User: The target is a Cro/CI family transcriptional regulator from Burkholderiales, and the binder is a nanobody.

Target: MTNKTANQFIDAFGGTTAVARLLNIKAPSVHGWRGESRTVYDIPEDKLIRLAPMAEARGIATRKELRPDDWHLIWPELAPQEAPIPVETTPPCAHHIER

Starting nanobody: EVQLVESGGGLVQPGGSLTLSCAASGFTIINYNLAWYRQAPGKKRELVAYITDSGKIGYMKSVKGRFTISRDNAKNSVYLQMNSLRAEDTAVYYCAAYDLERKILYWGQGTLVTVSS

In silico complex, binder last:
């Protein structure tokens, strides 16, 4: 399926200022993510990871579709597991993982 | 059968170093995403570092610059080099492997790392 644009995603949260408040960052930073032909994947990775659980709770997008290549590493609780010891994980904030 | 066996844990002083190893058997790691997680007493398990089948690497912010994940496909093993260890790094460390085809996550049994004076 077609992924949301950065603009659609930000607007679903209530716009640039609303997203900036949710992330405790400056609005011009969020505005910088917007643009013609920008996708959600042009949002900085650490910010997108932080927004993803909130987006899912609000029905905007799922964590799996926002991080299709690594959601299972970030949120292992979403994957079926074959472990001798049951796993309970809650990843810390979006600043947890850097490349 | 799939097995992941961690080793290299132990007692170390703050500022010290350890190398954790995870040997895989029953599959080849080449087509798997690999990760290290840790769980401190009374805390939830957290992702420490990962390396994908394509070689993409990520680190938990508090360990970036101190820890290095690597894979050795020839030895069917994944490693975590831990430097500049701190008391907050004390935990049981788990190796994990994600099967990209079956979409199943496999866990090792864990190895204890204690950072204490």
């Amino acid at each position: 399926m077609t992924n949301k644009t950065a603009n659609q995603f930000i607007d679903a949260f209530g716009g640039t200022t609303a997203v900036a408040r949710l992330l405790n960052i400056k609005a011009p930073s969020v505005h910088g993510w917007r643009g013609e032909s920008r996708t959600v994947y042009d949002i900085p990775e650490d910010k997108l990871i932080r927004l993803a659980p909130m987006a899912e709770a609000r029905g905007i997008a799922t964590r799996k579709e926002l991080r299709p290549d690594d959601w299972h590493l970030i949120w292992p609780e979403l994957a079926p597991q074959e472990a001798p010891i049951p796993v309970e994980t809650t990843p810390p904030c979006a600043h947890h993982i850097e490349r | 059968e799939v097995q992941l066996v961690e080793s290299g844990g132990g007692l170390v002083q703050p500022g010290g170093s350890l190398t954790l190893s995870c040997a895989a058997s029953g599959f080849t790691i080449i087509n798997y995403n690999l990760a290290w997680y840790r769980q401190a007493p009374g805390k939830k398990r957290e992702l420490v570092a990962y390396i994908t089948d394509s070689g993409k690497i990520g680190y938990m912010k508090s360990v970036k610059g101190r820890f290095t994940i690597s894979r050795d496909n020839a030895k069917n093993s994944v490693y975590l080099q831990m430097n500049s260890l701190r008391a907050e790094d004390t935990a049981v460390y788990y190796c994990a492997a994600y099967d990209l085809e079956r979409k199943i996550l496999y866990w090792g049994q864990g190895t204890l790392v204690t950072v204490s004076s």

Where does the nanobody sit?

Model: Mainly on the target's helical residues H72, L73 and P76 and the following loop, around P80 to P84. All structures and binding outcomes here are computed, not measured. Numbering is sequential along each chain, with no antibody scheme. Each variant is built on the baseline, the best design so far, and compared with it.

User: Would a variant with Y to Q at position 98, in CDR3, bind less well than the starting nanobody?

Model: Yes, it is predicted to bind less well, so Y98 stays. The tyrosine rests against target H72, whereas the variant cannot be placed reliably. This suggests that a flexible amide is a poor substitute for the ring's broad surface.

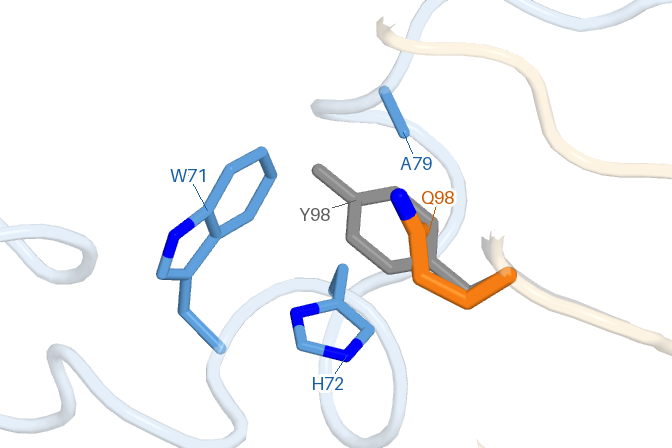
Y to Q at position 98, overlaid on the baseline pose near target W71, H72 and A79, with the old side chain gray, the new one orange and target residues blue. Dashes in these pictures mark polar contacts in a single prediction; the text counts only contacts that most of the models share.

User: Does N to H at position 33, in CDR1, improve binding, or is it a liability?

Model: It's a predicted liability and is dropped. The binder's N33 hydrogen-bonds to target H72 and lies against L73. With histidine, no dependable arrangement emerges, perhaps because the ring is too bulky here.

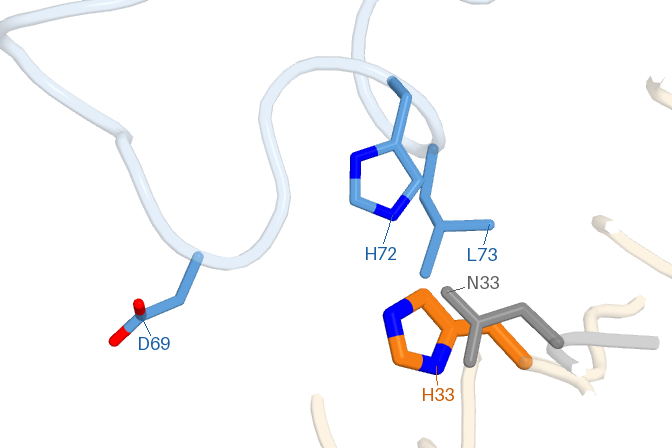
N to H at position 33, near target D69, H72 and L73.

User: Do K to G at position 103 and I to V at position 104, both in CDR3, make the binder less effective?

Model: No, it is modelled as about equally effective, and the baseline stands. Either residue at 103 only grazes target P80. The binder shifts, and V104 meets target P80, Q81 and E82 where isoleucine meets just E82, but the wider contact brings no evident gain.

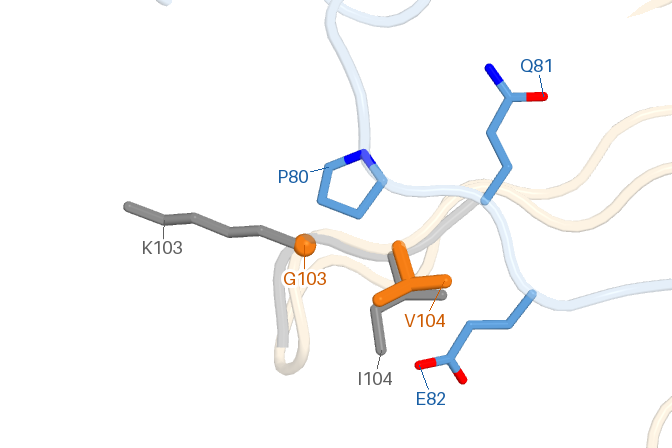
K to G at position 103 and I to V at position 104, near target P80, Q81 and E82.

User: Tell me whether N to H at position 33 with Y to F at position 98 tends to improve or spoil binding.

Model: It tends to spoil predicted binding, so neither is kept. Both original residues touch target H72, and the variant has no trustworthy placement. Histidine is already unfavorable alone, so the cost of removing the tyrosine's hydroxyl remains unknown.

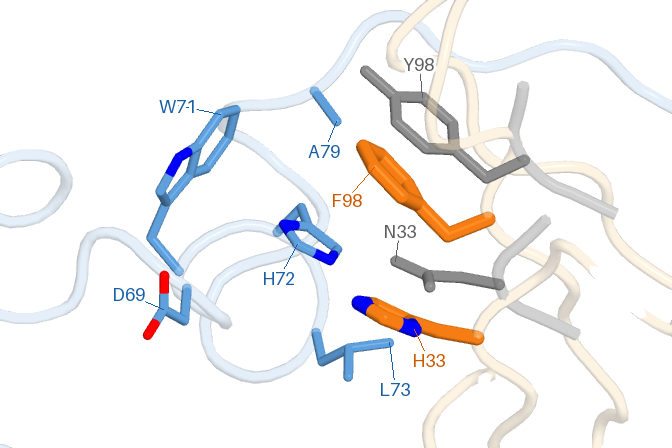
N to H at position 33 and Y to F at position 98, near target W71, H72 and L73.

User: Could Y to R at position 59, in CDR2, with L to T at position 105, in CDR3, weaken the interaction?

Model: Yes, the pair is expected to weaken it and is set aside. In the baseline, Y59 skims target H96 and I97, while L105 nestles against target P76 and Q81 and forms backbone hydrogen bonds with P80 and E82. The variant's position is uncertain. Losing leucine's nonpolar bulk is a plausible cause, but neither mutation is isolated.

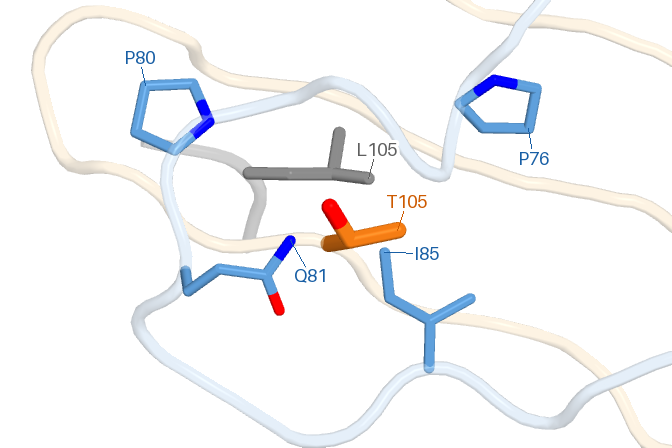
L to T at position 105, near target P76, P80, Q81 and I85.

User: Would a variant with G to I at position 58, in CDR2, bind less well than the baseline?

Model: No, it is predicted to bind better and becomes the baseline. Glycine lightly touches target I97 and E98. With isoleucine, the binder moves so that position 58 brushes target E45 and its own Y50 settles against target D70. The benefit may come from that repositioning, since isoleucine itself makes little contact.

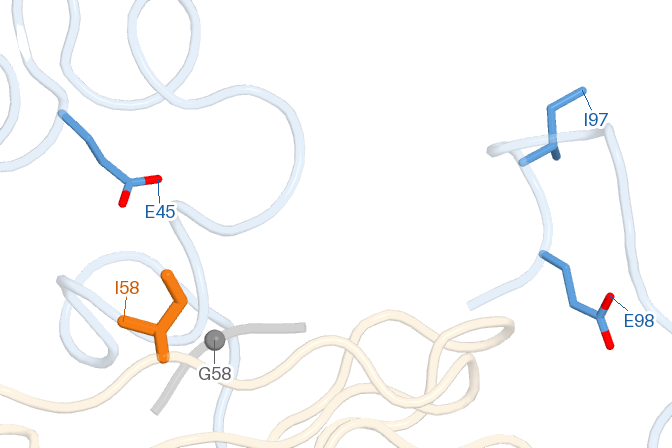
G to I at position 58, with target E45, I97 and E98.

User: Does L to G at position 100 with I to V at position 104, both in CDR3, improve binding, or is it a liability?

Model: It's a computed liability, and neither carries forward. Position 100 has no lasting target contact either way. Position 104 trades target Q81 and E82 for P80, and the binder's L105 also loses Q81. A looser hold on that loop, or added flexibility from glycine, could be responsible.

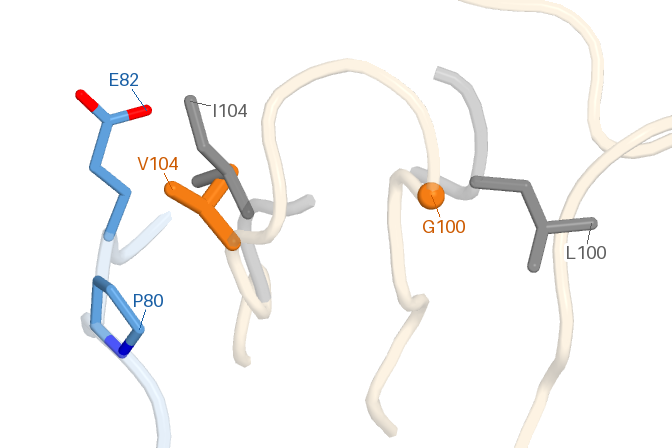
L to G at position 100 and I to V at position 104, near target P80 and E82, with the old binder overlaid on the new pose.

User: Do I to L at position 104 and Y to F at position 106, also in CDR3, render the binder less effective?

Model: No, predicted binding is about equal, so the baseline is unchanged. In a shifted pose, L104 adds target P80 to Q81 and E82, while F106 keeps target E82 but loses I85. These conservative mutations seem to preserve enough surface against the loop.

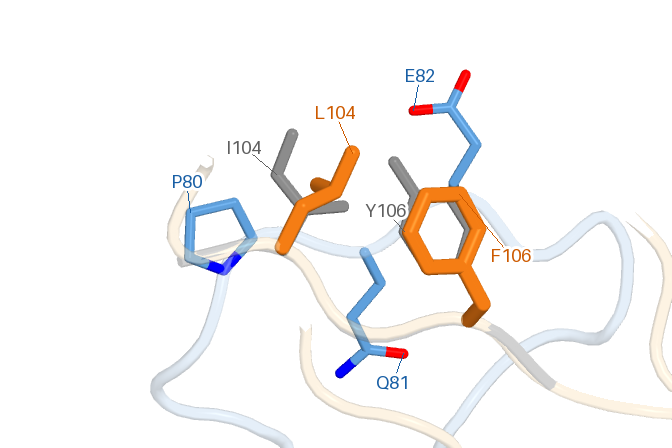
I to L at position 104 and Y to F at position 106, near target P80, Q81 and E82, with the old binder overlaid on the new pose.

User: Tell me whether D to S at position 53 with I to R at position 58, both in CDR2, tends to improve or spoil binding.

Model: It improves predicted binding greatly, and both mutations join the baseline. Where isoleucine only brushes target E45, R58 forms a salt bridge with it and lies along both E45 and I49. The binder shifts, and its K56 also pairs with E45. Position 53 makes no steady contact before or after, though removing aspartate makes CDR2 more positive still. Charge complementarity is a likely explanation, but the credit belongs to the pair.

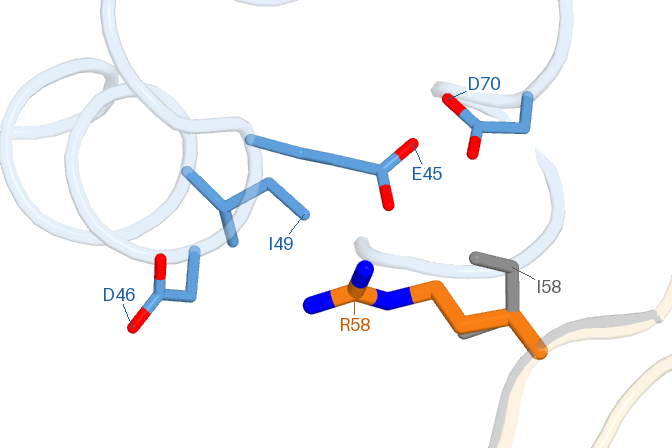
I to R at position 58, near target E45, D46, I49 and D70, with the old binder overlaid on the new pose.

User: Could R to K at position 58 with L to I at position 105 weaken the interaction?

Model: Yes, it is expected to, so R58 and L105 remain. Lysine keeps the salt bridge to target E45 but loses the close fit against E45 and I49. I105 keeps its backbone hydrogen bonds but leaves target P76. As the binder moves, its K56 loses target E45 and its I104 loses target Q81. Shape apparently matters even when charge and hydrophobicity are conserved.

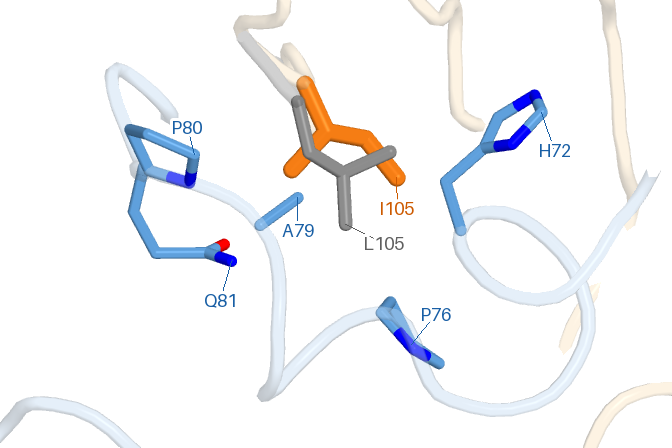
L to I at position 105, near target P76, P80 and Q81.

User: Would a variant with K to R at position 103 bind less well than the baseline?

Model: No, it is predicted to bind about as well, and K103 stays. Both side chains are positive and scarcely reach target P80, so the interface probably changes little.

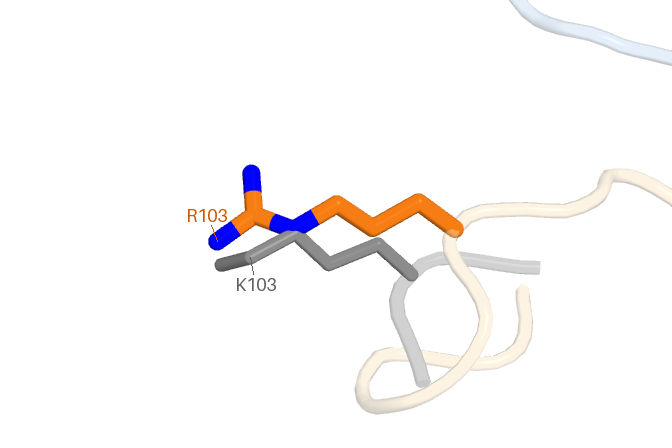
K to R at position 103, with no target residue close enough to draw.

User: Does Y to S at position 32 with N to S at position 33, both in CDR1, improve binding, or is it a liability?

Model: It improves modelled binding, and both serines enter the baseline. Neither residue at 32 engages the target consistently. S33 retains the hydrogen bond to target H72 and the contact with L73, and now also fits against H72. The binder resettles: its Y98 gains target A79, its I104 gains P80, its K56 switches salt bridges from E45 to D70, and its W107 loses P76. A smaller polar residue at 33 may allow a closer fit, though position 32 could contribute indirectly.

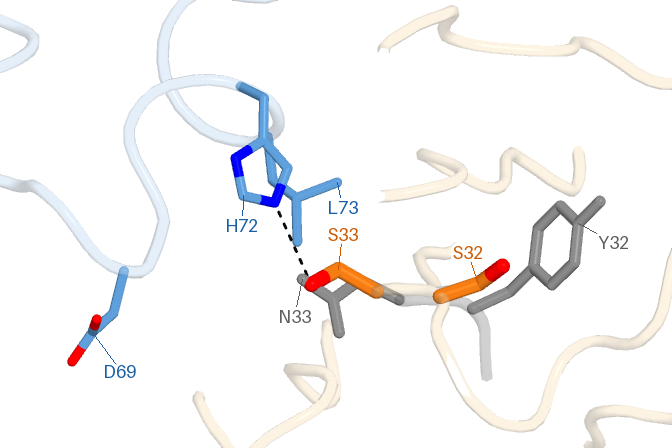
Y to S at position 32 and N to S at position 33, near target D69, H72 and L73.

User: Do R to Y at position 58 and I to D at position 104 make the binder less effective?

Model: Yes, far less effective in the prediction, so both are discarded. No reliable complex emerges. Tyrosine cannot replace arginine's salt bridge to target E45, and aspartate brings negative charge where isoleucine lies against target P80, Q81 and the acidic E82. Either could be costly.

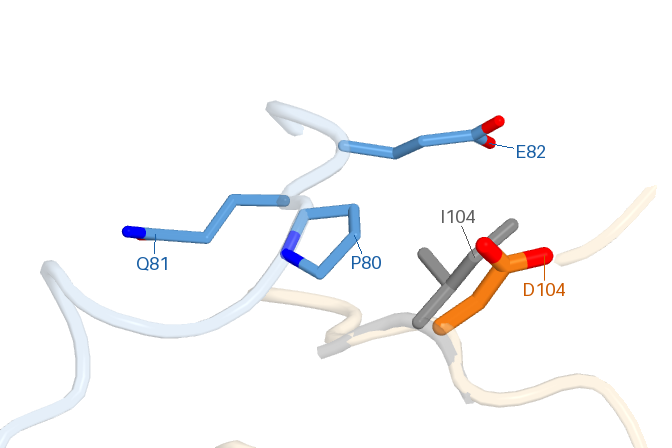
I to D at position 104, overlaid on the baseline pose near target P80, Q81 and E82.

User: Does S to H at position 33 with R to Y at position 58 tend to improve or spoil binding?

Model: It spoils predicted binding severely, and the baseline holds. H33 still touches target L73 but loses H72, hydrogen bond included, while Y58 gives up target E45 and finds no steady partner. The binder shifts, its I104 leaves target P80, and its W107 loses a backbone hydrogen bond to target E82. Disturbing separate anchors at once may explain the size of the drop.

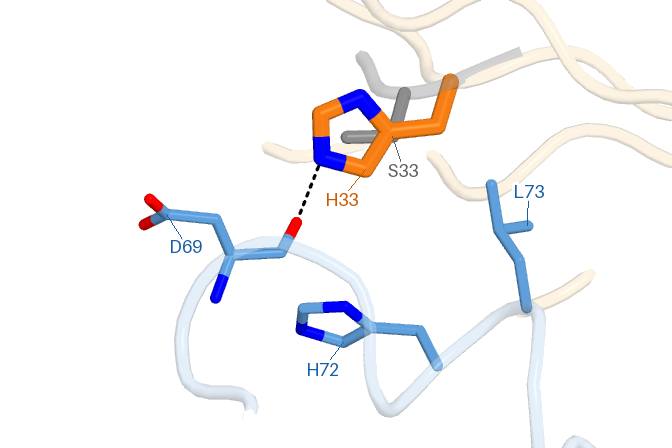
S to H at position 33, near target D69, H72 and L73.

User: Could Y to F at position 50, in CDR2, with Y to A at position 98 weaken the interaction?

Model: Yes, a large weakening is predicted, so both tyrosines stay. F50 still lies against target D70 and L73 but lacks the hydroxyl to hydrogen-bond with D70. Y98 spans target W71, H72 and A79, whereas alanine merely grazes H72 and L73. In the altered pose, the binder's S33 loses its hydrogen bond to target H72 and its I104 loses Q81. New contacts, from binder R58 to target I49 and binder K103 to target W71 and H72, evidently don't compensate.

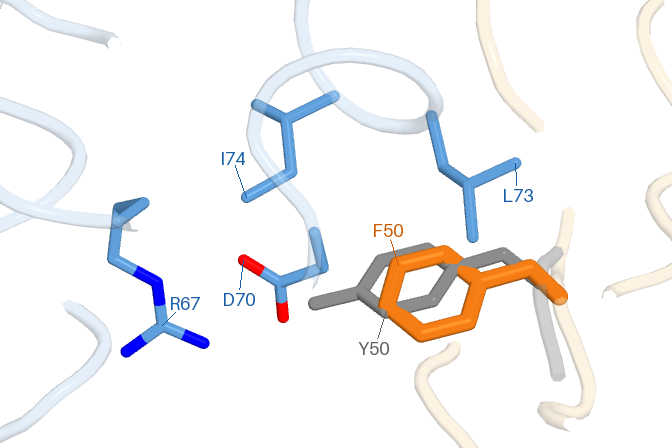
Y to F at position 50, near target R67, D70, L73 and I74.

User: Would a variant with K to G at position 56, in CDR2, bind less well than the baseline?

Model: No, computed binding is about the same, and K56 is retained. Glycine gives up the salt bridge to target D70 but also removes a positive charge near target R67, so the effects may cancel. In the binder's framework, Y37 and R45 gain contact with target P92, and R45 hydrogen-bonds to the backbone of target T90.

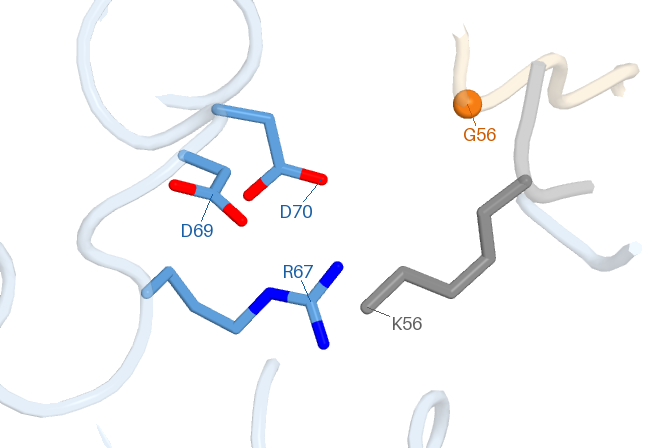
K to G at position 56, near target R67, D69 and D70.

User: Which design is best overall?

Model: The one carrying Y to S at position 32, N to S at position 33, D to S at position 53 and G to R at position 58. It is predicted to bind far better than the start, with a confidently modelled interface.

Final nanobody: EVQLVESGGGLVQPGGSLTLSCAASGFTIINSSLAWYRQAPGKKRELVAYITSSGKIRYMKSVKGRFTISRDNAKNSVYLQMNSLRAEDTAVYYCAAYDLERKILYWGQGTLVTVSS

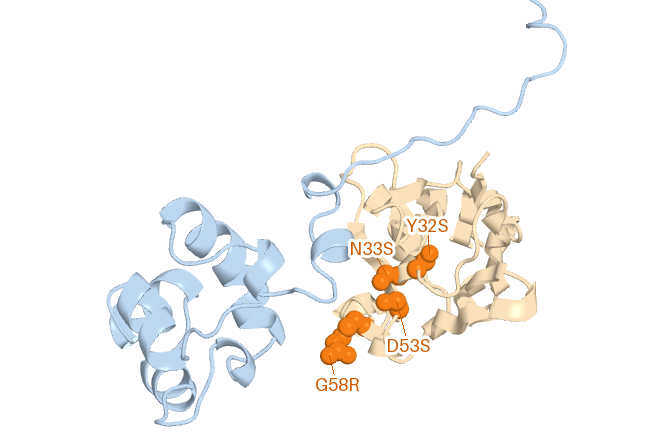
The whole final complex, with the target pale blue, the binder pale orange and side chains that differ from the start as orange spheres.

User: What does this target want from a binder?

Model: Around target H72 and L73, the predictions favor a small hydrogen-bonding residue at binder position 33 and tyrosine at 98. The binder's Y37 hydrogen-bonds to the backbone of target L73, and its Y50 to target D70. Facing target E45, they favor arginine at 58, which offers both charge and contact surface. Along target P76 and the P80 to E82 loop, they favor an aliphatic residue at 104 and leucine at 105, with backbone hydrogen bonds from binder L105 and W107. Binder positions 56 and 103 tolerate the mutations tried.

The predictions argue against histidine at 33 and glutamine at 98. Less certainly, because these come only in paired mutations, they disfavor tyrosine at 58, alanine at 98, aspartate at 104, threonine or isoleucine at 105, and losing the hydroxyl at 50.